# Nanobody swaps against methylmalonyl-CoA epimerase

The target is methylmalonyl-CoA epimerase from a Euryarchaeota archaeon.

Target sequence: MIGPAHHVGIAVKRLEDGVVPYRALGFEPASMEDIPSEGVRAAFLLAGGVQIELLESLRPDGVIARFIERRGEGLHHLAFATDDIRTAMTRLQTGGLELVDTEPRRGAHGRLVAFVHPRTAHGVLIELVQESALSRKPATQRD

Starting nanobody, numbered sequentially along the chain: DVQLQASGGGSVQAGGSLRLSCVASQNISFILEVGWYRQVPGSQRERVALILHGLIRYAGSVEGRFTISRDNAKNSIYLQMNNLKPEDSAVYYCRAWNRRDYWGQGTQVTVSS

Predicted complex (target, then binder):
Amino acid sequence: MIGPAHHVGIAVKRLEDGVVPYRALGFEPASMEDIPSEGVRAAFLLAGGVQIELLESLRPDGVIARFIERRGEGLHHLAFATDDIRTAMTRLQTGGLELVDTEPRRGAHGRLVAFVHPRTAHGVLIELVQESALSRKPATQRD
Amino acid sequence: DVQLQASGGGSVQAGGSLRLSCVASQNISFILEVGWYRQVPGSQRERVALILHGLIRYAGSVEGRFTISRDNAKNSIYLQMNNLKPEDSAVYYCRAWNRRDYWGQGTQVTVSS
Repeated sequence: MIGPAHHVGIAVKRLEDGVVPYRALGFEPASMEDIPSEGVRAAFLLAGGVQIELLESLRPDGVIARFIERRGEGLHHLAFATDDIRTAMTRLQTGGLELVDTEPRRGAHGRLVAFVHPRTAHGVLIELVQESALSRKPATQRD
Repeated sequence: DVQLQASGGGSVQAGGSLRLSCVASQNISFILEVGWYRQVPGSQRERVALILHGLIRYAGSVEGRFTISRDNAKNSIYLQMNNLKPEDSAVYYCRAWNRRDYWGQGTQVTVSS
């Protein structure tokens, strides 16, 4: 239902600078892309079983820019995969977690996403991610 | 300790506009969440608008009509309410959260047809 960790989202002012610590750790970005629907440029680093997404705002009034204005660069959110986001949302609400979104929202690449408020998650902004059917891994790929 | 003072409520005819203000007693630039909630007597308090980690969210009933903003230099949170409807009548509360909840005292908005 809720699967493995999907990615860690990290807010940076510029991708070119943001990748430097990760190169020092031995990682290179697998890809970089603009995601206009989310208002960001992203660098995707594949760290074995953990994906790191460095996020730079495309606009001075975008989500990441507003976050950096308040908190500086750093951890923005932690994401978990699910194959049924609506059922996952209902289960989390029943379990006492506060959702930011009452309905799934469309994200990049046909994903469905929903945020869990950090108030009931020890200060961590949690994102649920349902991959689109076209990009979804086979169900037999055990994590 | 943060204290929030809400103001800007009042009476307005349907289609009108109001701007609510919420002034914090201390610097709130590092606060994780700021938002506006509203409550009609006999109902639960409902979330109207939210800024959280740079995300902005609105209740479906107000999207496109209301705009939340904040001004760190003035330690203030705002709600611009346009095209007001009678169903928007409520007591409006500002909220800030950073490990603790801080609520304003509320400001009454009354929209007449």

All structures and outcomes here are computed predictions, and none has been tested in the laboratory.

## CDR2 and its neighbours

Step 1. In CDR2, the backbone of G54 hydrogen-bonds to target R66, and I56 rests against the same arginine. What does G54L/I56Y do to the starting design?

Result: Predicted affinity falls sharply, so the start remains the parent sequence, the best design so far. The variant has no reliable modelled placement. Both swaps add bulk near target R66, and either could crowd the loop.

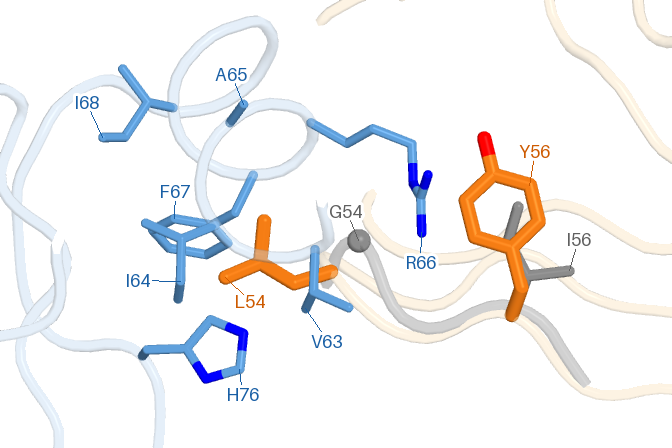
G54L/I56Y laid onto the parent's pose near target R66 and F67, with old side chains gray, new ones orange and target residues blue. In every panel, a dashed line is a polar contact in that particular model; some don't hold up in repeat predictions, and the text doesn't count them.

Step 2. Binder H53 lies against target F67, H76 and L125 and hydrogen-bonds with H76. How does H53F compare?

Result: Predicted binding is improved, and H53F enters the parent sequence. F53 gives up the bond to the backbone of target H76, but its own backbone still bonds to that residue and its ring now also reaches P118. A nonpolar ring probably suits these largely hydrophobic surroundings. Binder R95 stops pressing on target R119.

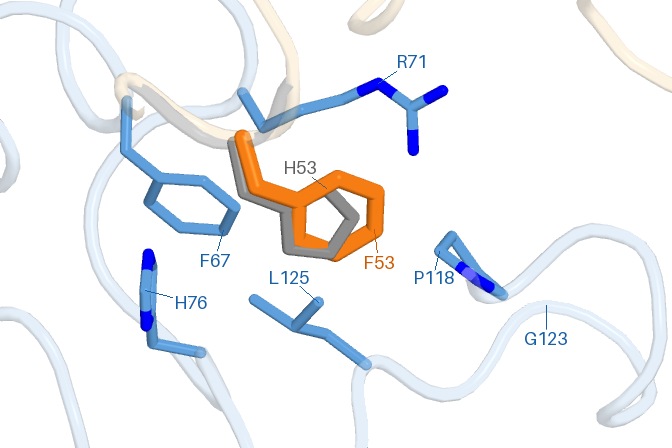
H53F among target F67, H76, P118 and L125.

Step 3. In CDR1, the backbone of F30 bonds to target R71, while L55 in CDR2 covers target V63 and F115. What follows from F30L/L55V?

Result: Predicted affinity decreases, and neither swap is kept. L30 only grazes target R70, without the bond to R71. The shorter V55 reaches F115 but not V63, and binder L52 slips off target V100. The thinner hydrophobic contact may matter, though the swaps cannot be separated.

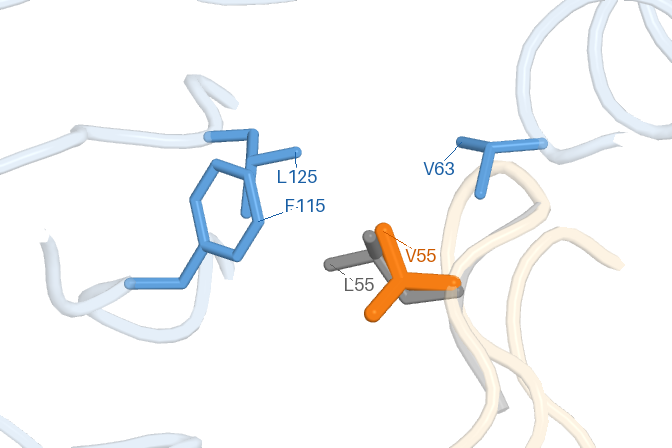
L55V beside target V63, F115 and L125.

Step 4. Binder F53 contacts target F67, H76, P118 and L125, and N98 in CDR3 brushes target R71. How does F53S/N98R fare?

Result: The pair is predicted to destabilize the complex and is dropped. S53 keeps the backbone bond to H76 but nestles only against F67, while R98 brings a positive charge close to R71. Binder L55 picks up target L125, but binder F30 and N72 lose hydrogen bonds to target E69, R70 and R71. Lost packing and charge repulsion could both contribute.

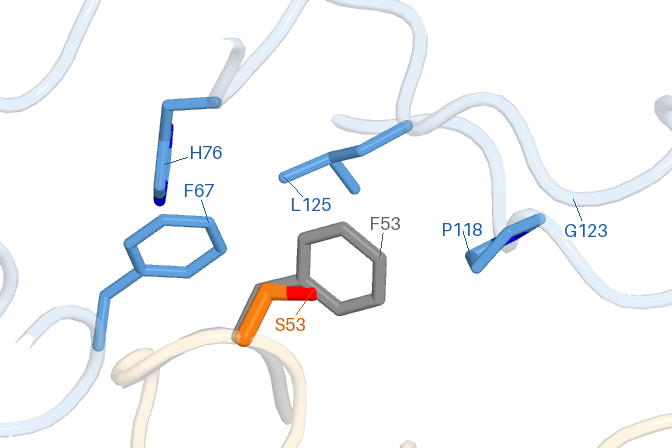
F53S with target F67, H76, P118 and L125.

## CDR3 and the loops facing target R66 and R70

Step 5. In CDR3, R95 sits near the like-charged target R119, and W97 lies over target P118 and R119. What is the effect of R95W/W97E?

Result: Predicted binding is greatly reduced, and the parent sequence stands. The variant's position on the target is uncertain. Glutamate might seem a good partner for R119, but it cannot supply a tryptophan's broad, flat surface, and the new ring at 95 may not fit.

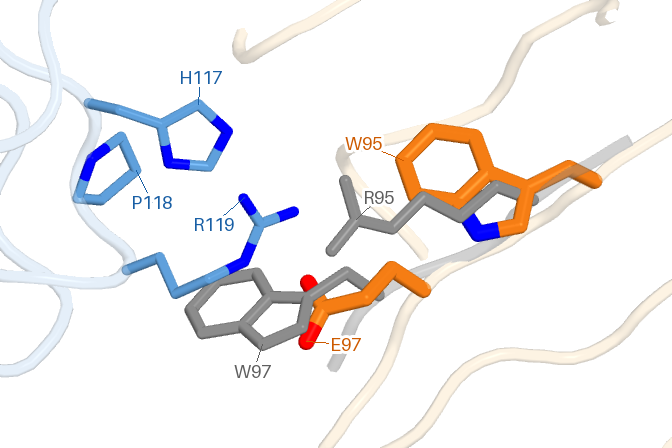
R95W/W97E near target H117, P118 and R119.

Step 6. The backbones of binder S29 and G54 bond to target R70 and R66, respectively. What happens with S29N/G54N?

Result: Predicted affinity drops steeply, and the swaps are discarded. No dependable binding geometry emerges. Position 54 may lack room even for a modest polar side chain, although S29N could share the blame.

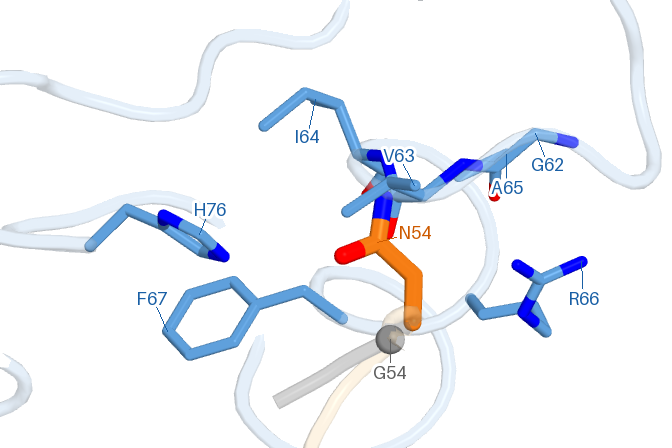
G54N superimposed on the parent's pose near target V63, R66 and F67.

Step 7. Binder G54 and I56 both meet target R66, by backbone and side chain respectively. How do the flexible methionines of G54M/I56M behave there?

Result: They are predicted to diminish binding severely, so the parent sequence is retained. The modelled docking is again unreliable. Flexible side chains may be no help if the loop needs glycine's small size or unusual backbone angles, but I56M is an unresolved factor.

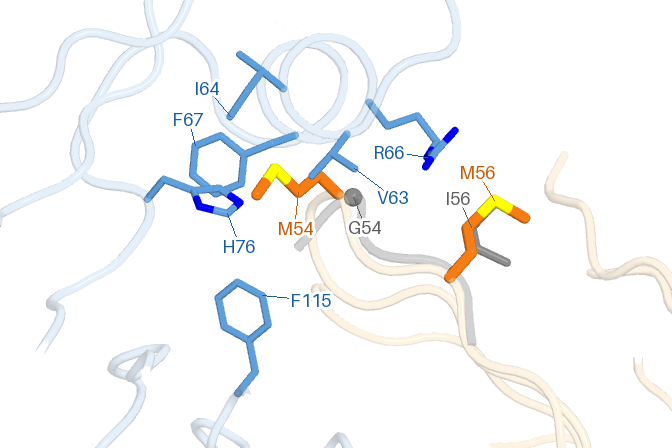
G54M/I56M overlaid on the parent's pose around target V63, R66 and F67.

## Around target R70, R71 and R119

Step 8. Binder L32 leans on target F67, R70 and R71, and binder N98 makes glancing contact with R71. What comes of L32K/N98D?

Result: Predicted affinity rises, and both swaps are carried forward. K32 lies along R71 despite their shared positive charge, and D98 has no stable partner on the target. These contacts do not explain the gain, though an acid near this arginine-rich surface may help at longer range.

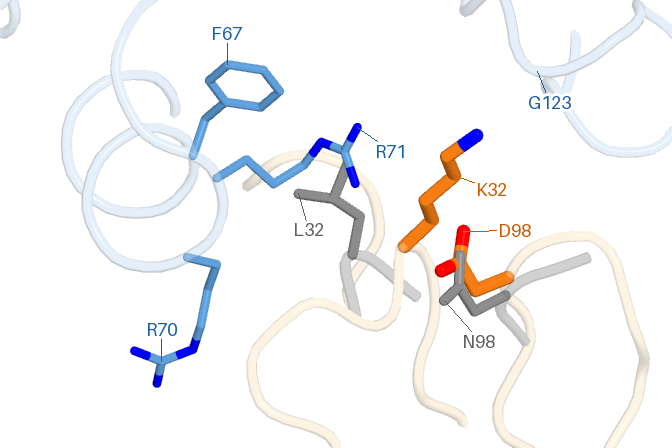
L32K/N98D near target F67, R70 and R71.

Step 9. Binder I31 has no lasting contact with the target, while binder R95 faces target R119. How does I31M/R95E change the prediction?

Result: It is predicted to boost binding, and both swaps join the parent sequence. M31 also lacks a steady contact, whereas E95 forms a salt bridge with R119. Turning repulsion into attraction is the likeliest reason, although an indirect effect of M31 cannot be excluded.

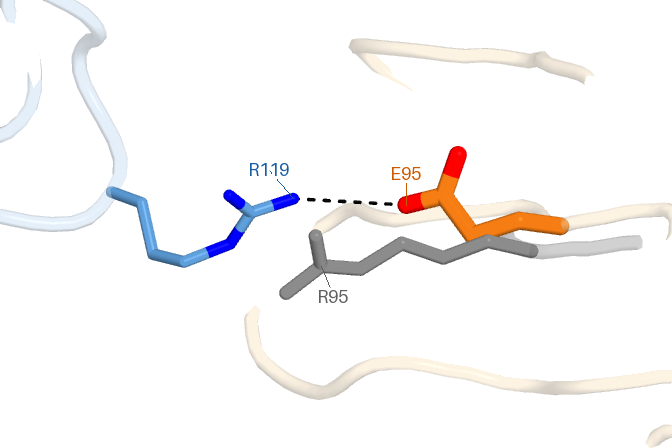
R95E opposite target R119.

Step 10. Binder S29 bonds through its backbone to target R70, as G54 does to target R66. What does S29E/G54Q bring?

Result: Predicted affinity decreases steeply, and the pair is set aside. An acid near R70 is chemically plausible, but the variant cannot be placed with any certainty. Every replacement of G54 so far has gone this way, which points to the glycine, though each came with another swap.

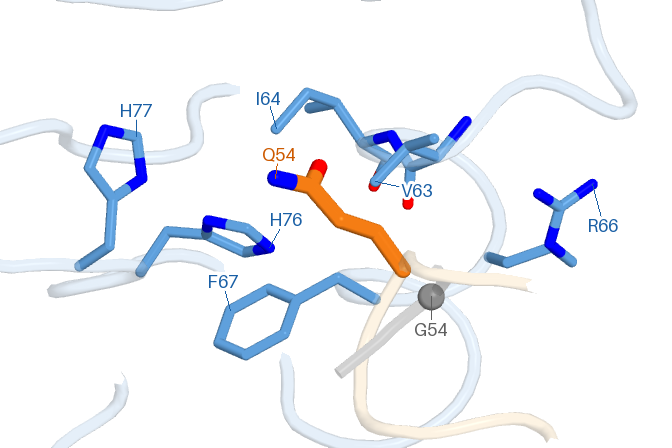
G54Q laid onto the parent's pose near target R66, F67 and H76.

## CDR1 and the surface around target P118

Step 11. Binder F30 makes a backbone bond to target R71, and binder L52 sits against target V100, H117 and P118. What is expected of F30S/L52H?

Result: It is predicted to destabilize the complex greatly and is not adopted. There is no trustworthy pose to inspect. A polar ring may be a poor substitute for leucine against valine and proline, and shrinking F30 could also unsettle CDR1.

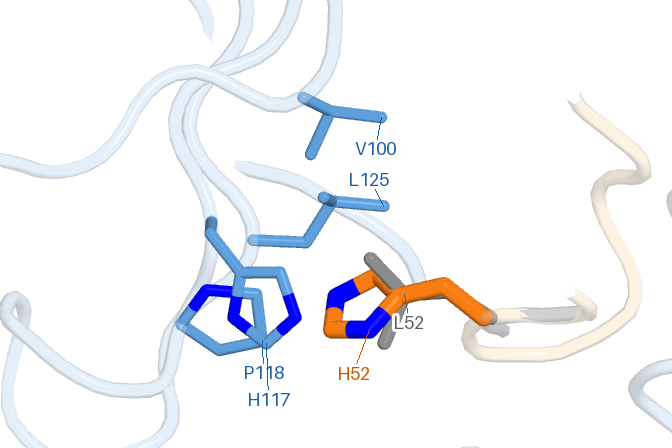
L52H superimposed on the parent's pose among target V100, H117 and P118.

Step 12. Binder K32 lies along the like-charged target R71, and F53 contacts target F67, H76, P118 and L125. Where does K32D/F53R leave the design?

Result: Predicted binding is essentially unchanged, and the parent sequence stays. D32 forms a salt bridge with R71. R53 keeps the backbone bond to H76, lays its long side chain against F67, P118 and L125, and bonds to the backbone of target G123. The swaps may offset each other, or both may matter little.

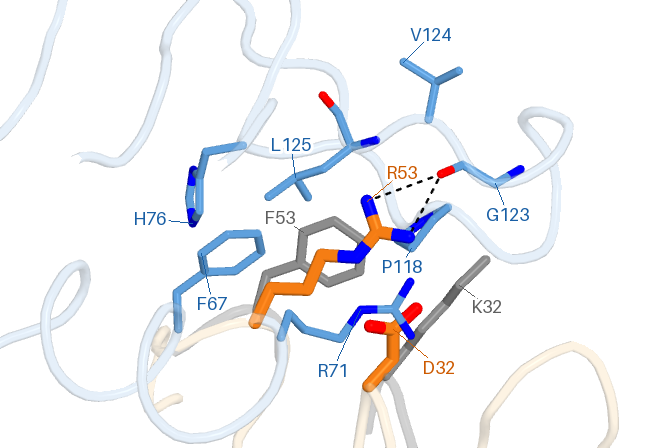
K32D/F53R with target F67, R71, P118, G123 and L125.

Step 13. Binder I28 has no regular contact with the target, whereas L52 touches target V100, H117 and P118. What does I28Y/L52G do?

Result: Predicted affinity falls a long way, and neither swap survives. The binding mode becomes uncertain. Removing the leucine side chain probably leaves a gap at the interface, though Y28 might also disturb CDR1.

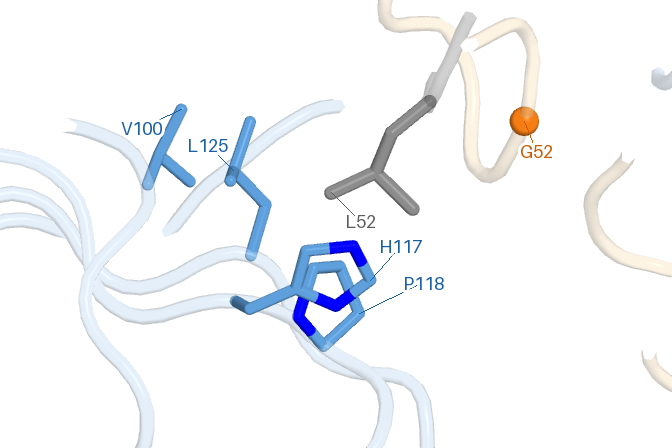
L52G beside target V100, H117 and P118.

Step 14. Binder K32 lies against target R71, and binder E95 is salt-bridged to target R119. What happens when K32E/E95R reverses both charges?

Result: Predicted affinity holds about level, and the parent sequence is kept. E32 gains a salt bridge with R71, while R95 returns to like-charge contact with R119. A gain at one arginine plausibly cancels a loss at the other.

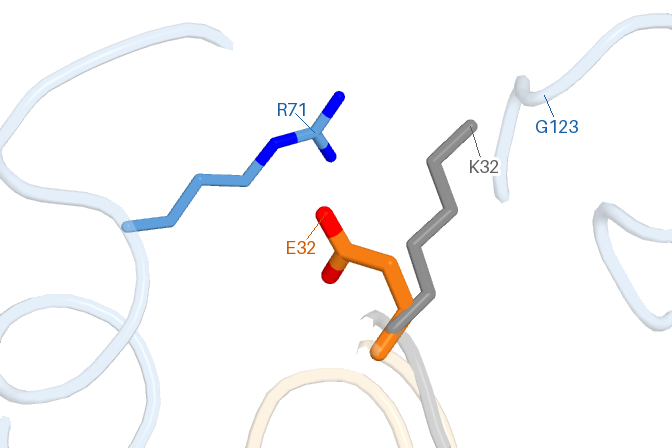
K32E next to target R71 and G123.

## Along CDR2, from position 52 to 57

Step 15. Binder R57 forms a salt bridge with target D101 and rests against target R105, despite the like charge. How does R57G fare?

Result: Predicted binding is sharply reduced, so R57 stays. This swap alone leaves the complex without a well-defined arrangement. The salt bridge and packing probably outweigh any repulsion from R105, and glycine may also loosen the binder's backbone.

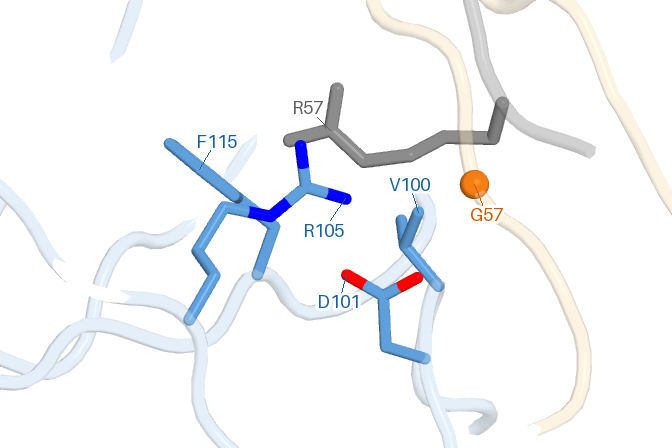
R57G near target D101 and R105.

Step 16. Binder L52 is tucked against target V100, H117 and P118. What does the larger hydrophobic side chain of L52W do?

Result: It is predicted to diminish binding greatly, and leucine is retained. No convincing placement is found. Hydrophobicity alone appears insufficient. Together with the histidine and glycine variants, this suggests a site that needs a side chain of about leucine's size and shape.

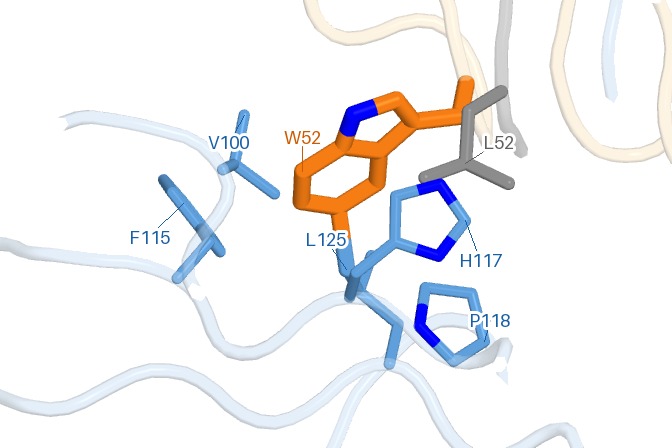
L52W among target V100, F115, H117 and P118.

Step 17. Binder L52 contacts target V100, H117 and P118, and R57 meets target D101 and R105. What is the outcome of L52P/R57M?

Result: Predicted affinity decreases heavily, and the parent sequence is unaltered. The modelled complex is too uncertain to read. Proline shortens the side chain and constrains the backbone, while methionine cannot form a salt bridge with D101. Either could be enough.

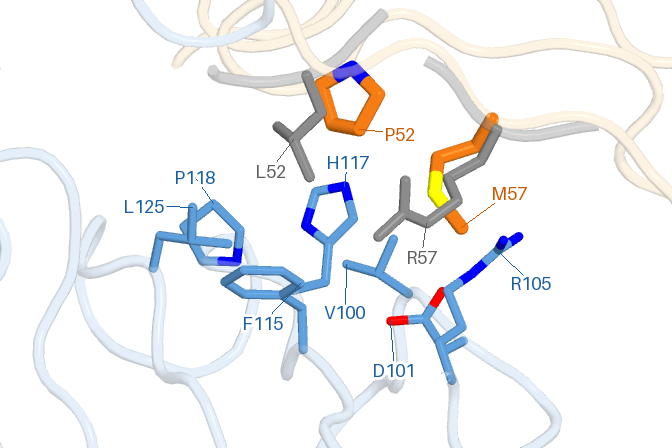
L52P/R57M overlaid on the parent's pose near target V100, D101, R105 and P118.

Step 18. Binder F30 bonds through its backbone to target R71, and F53 lies against target F67, H76, P118 and L125. How does F30H/F53D compare?

Result: The pair is predicted to stabilize the complex and becomes part of the parent sequence. H30 preserves the bond to R71. D53 keeps its backbone bond to H76 and still touches F67 and L125, while binder K32 now reaches target P118. The contacts offer no clear reason for the gain, and neither swap can be credited alone.

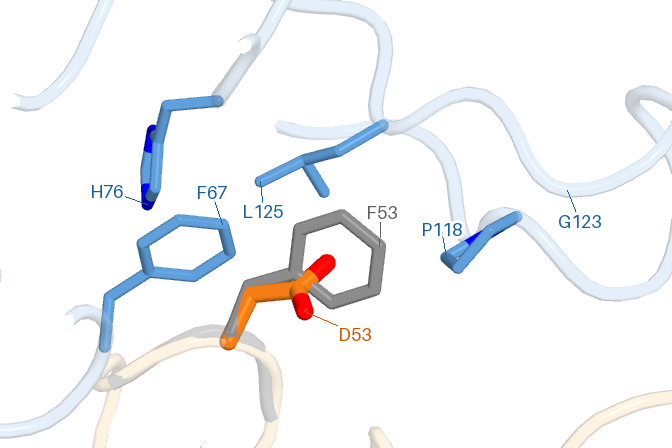
F53D with target F67, H76, P118 and L125.

## What this target wants from a binder

The best design comes from step 18. It differs from the start by F30H/I31M/L32K/H53D/R95E/N98D, and its predicted binding is greatly improved, with a confidently modelled interface.

Final sequence: DVQLQASGGGSVQAGGSLRLSCVASQNISHMKEVGWYRQVPGSQRERVALILDGLIRYAGSVEGRFTISRDNAKNSIYLQMNNLKPEDSAVYYCEAWDRRDYWGQGTQVTVSS

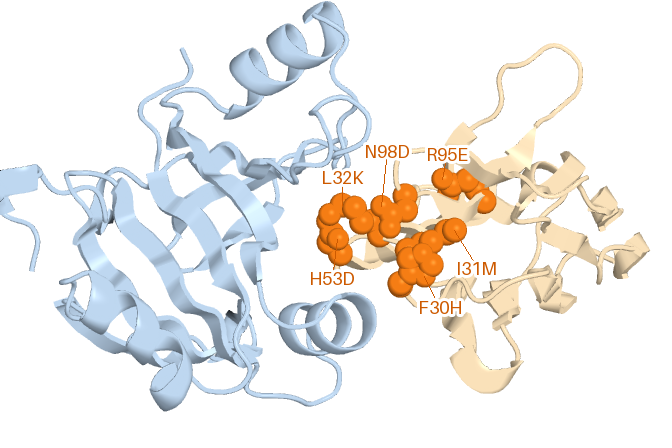
The final complex, with the target pale blue, the binder pale orange and side chains that differ from the start as orange spheres.

The predictions favor a closely fitted CDR2. The clearest preferences are leucine at 52, against target V100, H117 and P118, and arginine at 57, paired with target D101. They also support keeping G54 and I56 at target R66, L55 on target V63 and F115, and W97 over target P118 and R119, although these were only changed in pairs.

Binder position 53 is more tolerant. Histidine, phenylalanine, arginine and aspartate all keep the backbone bond to target H76 and touch F67 and L125. Serine loses L125 and appears in a variant with reduced predicted binding. At binder position 30, phenylalanine and histidine can both maintain the backbone bond to target R71.

The predictions also favor acids facing the target's arginines. In the final model, binder E33, E95 and D101 form salt bridges with target R119, and binder D98 now forms one with target R71. Charge matching is not a universal rule, however, since the best design has lysine at 32, beside R71.

The changes to avoid are adding a side chain at 54, reshaping 52, stripping the arginine from 57 and, less certainly, shortening 55, giving up the tryptophan at 97 or placing arginine at 98.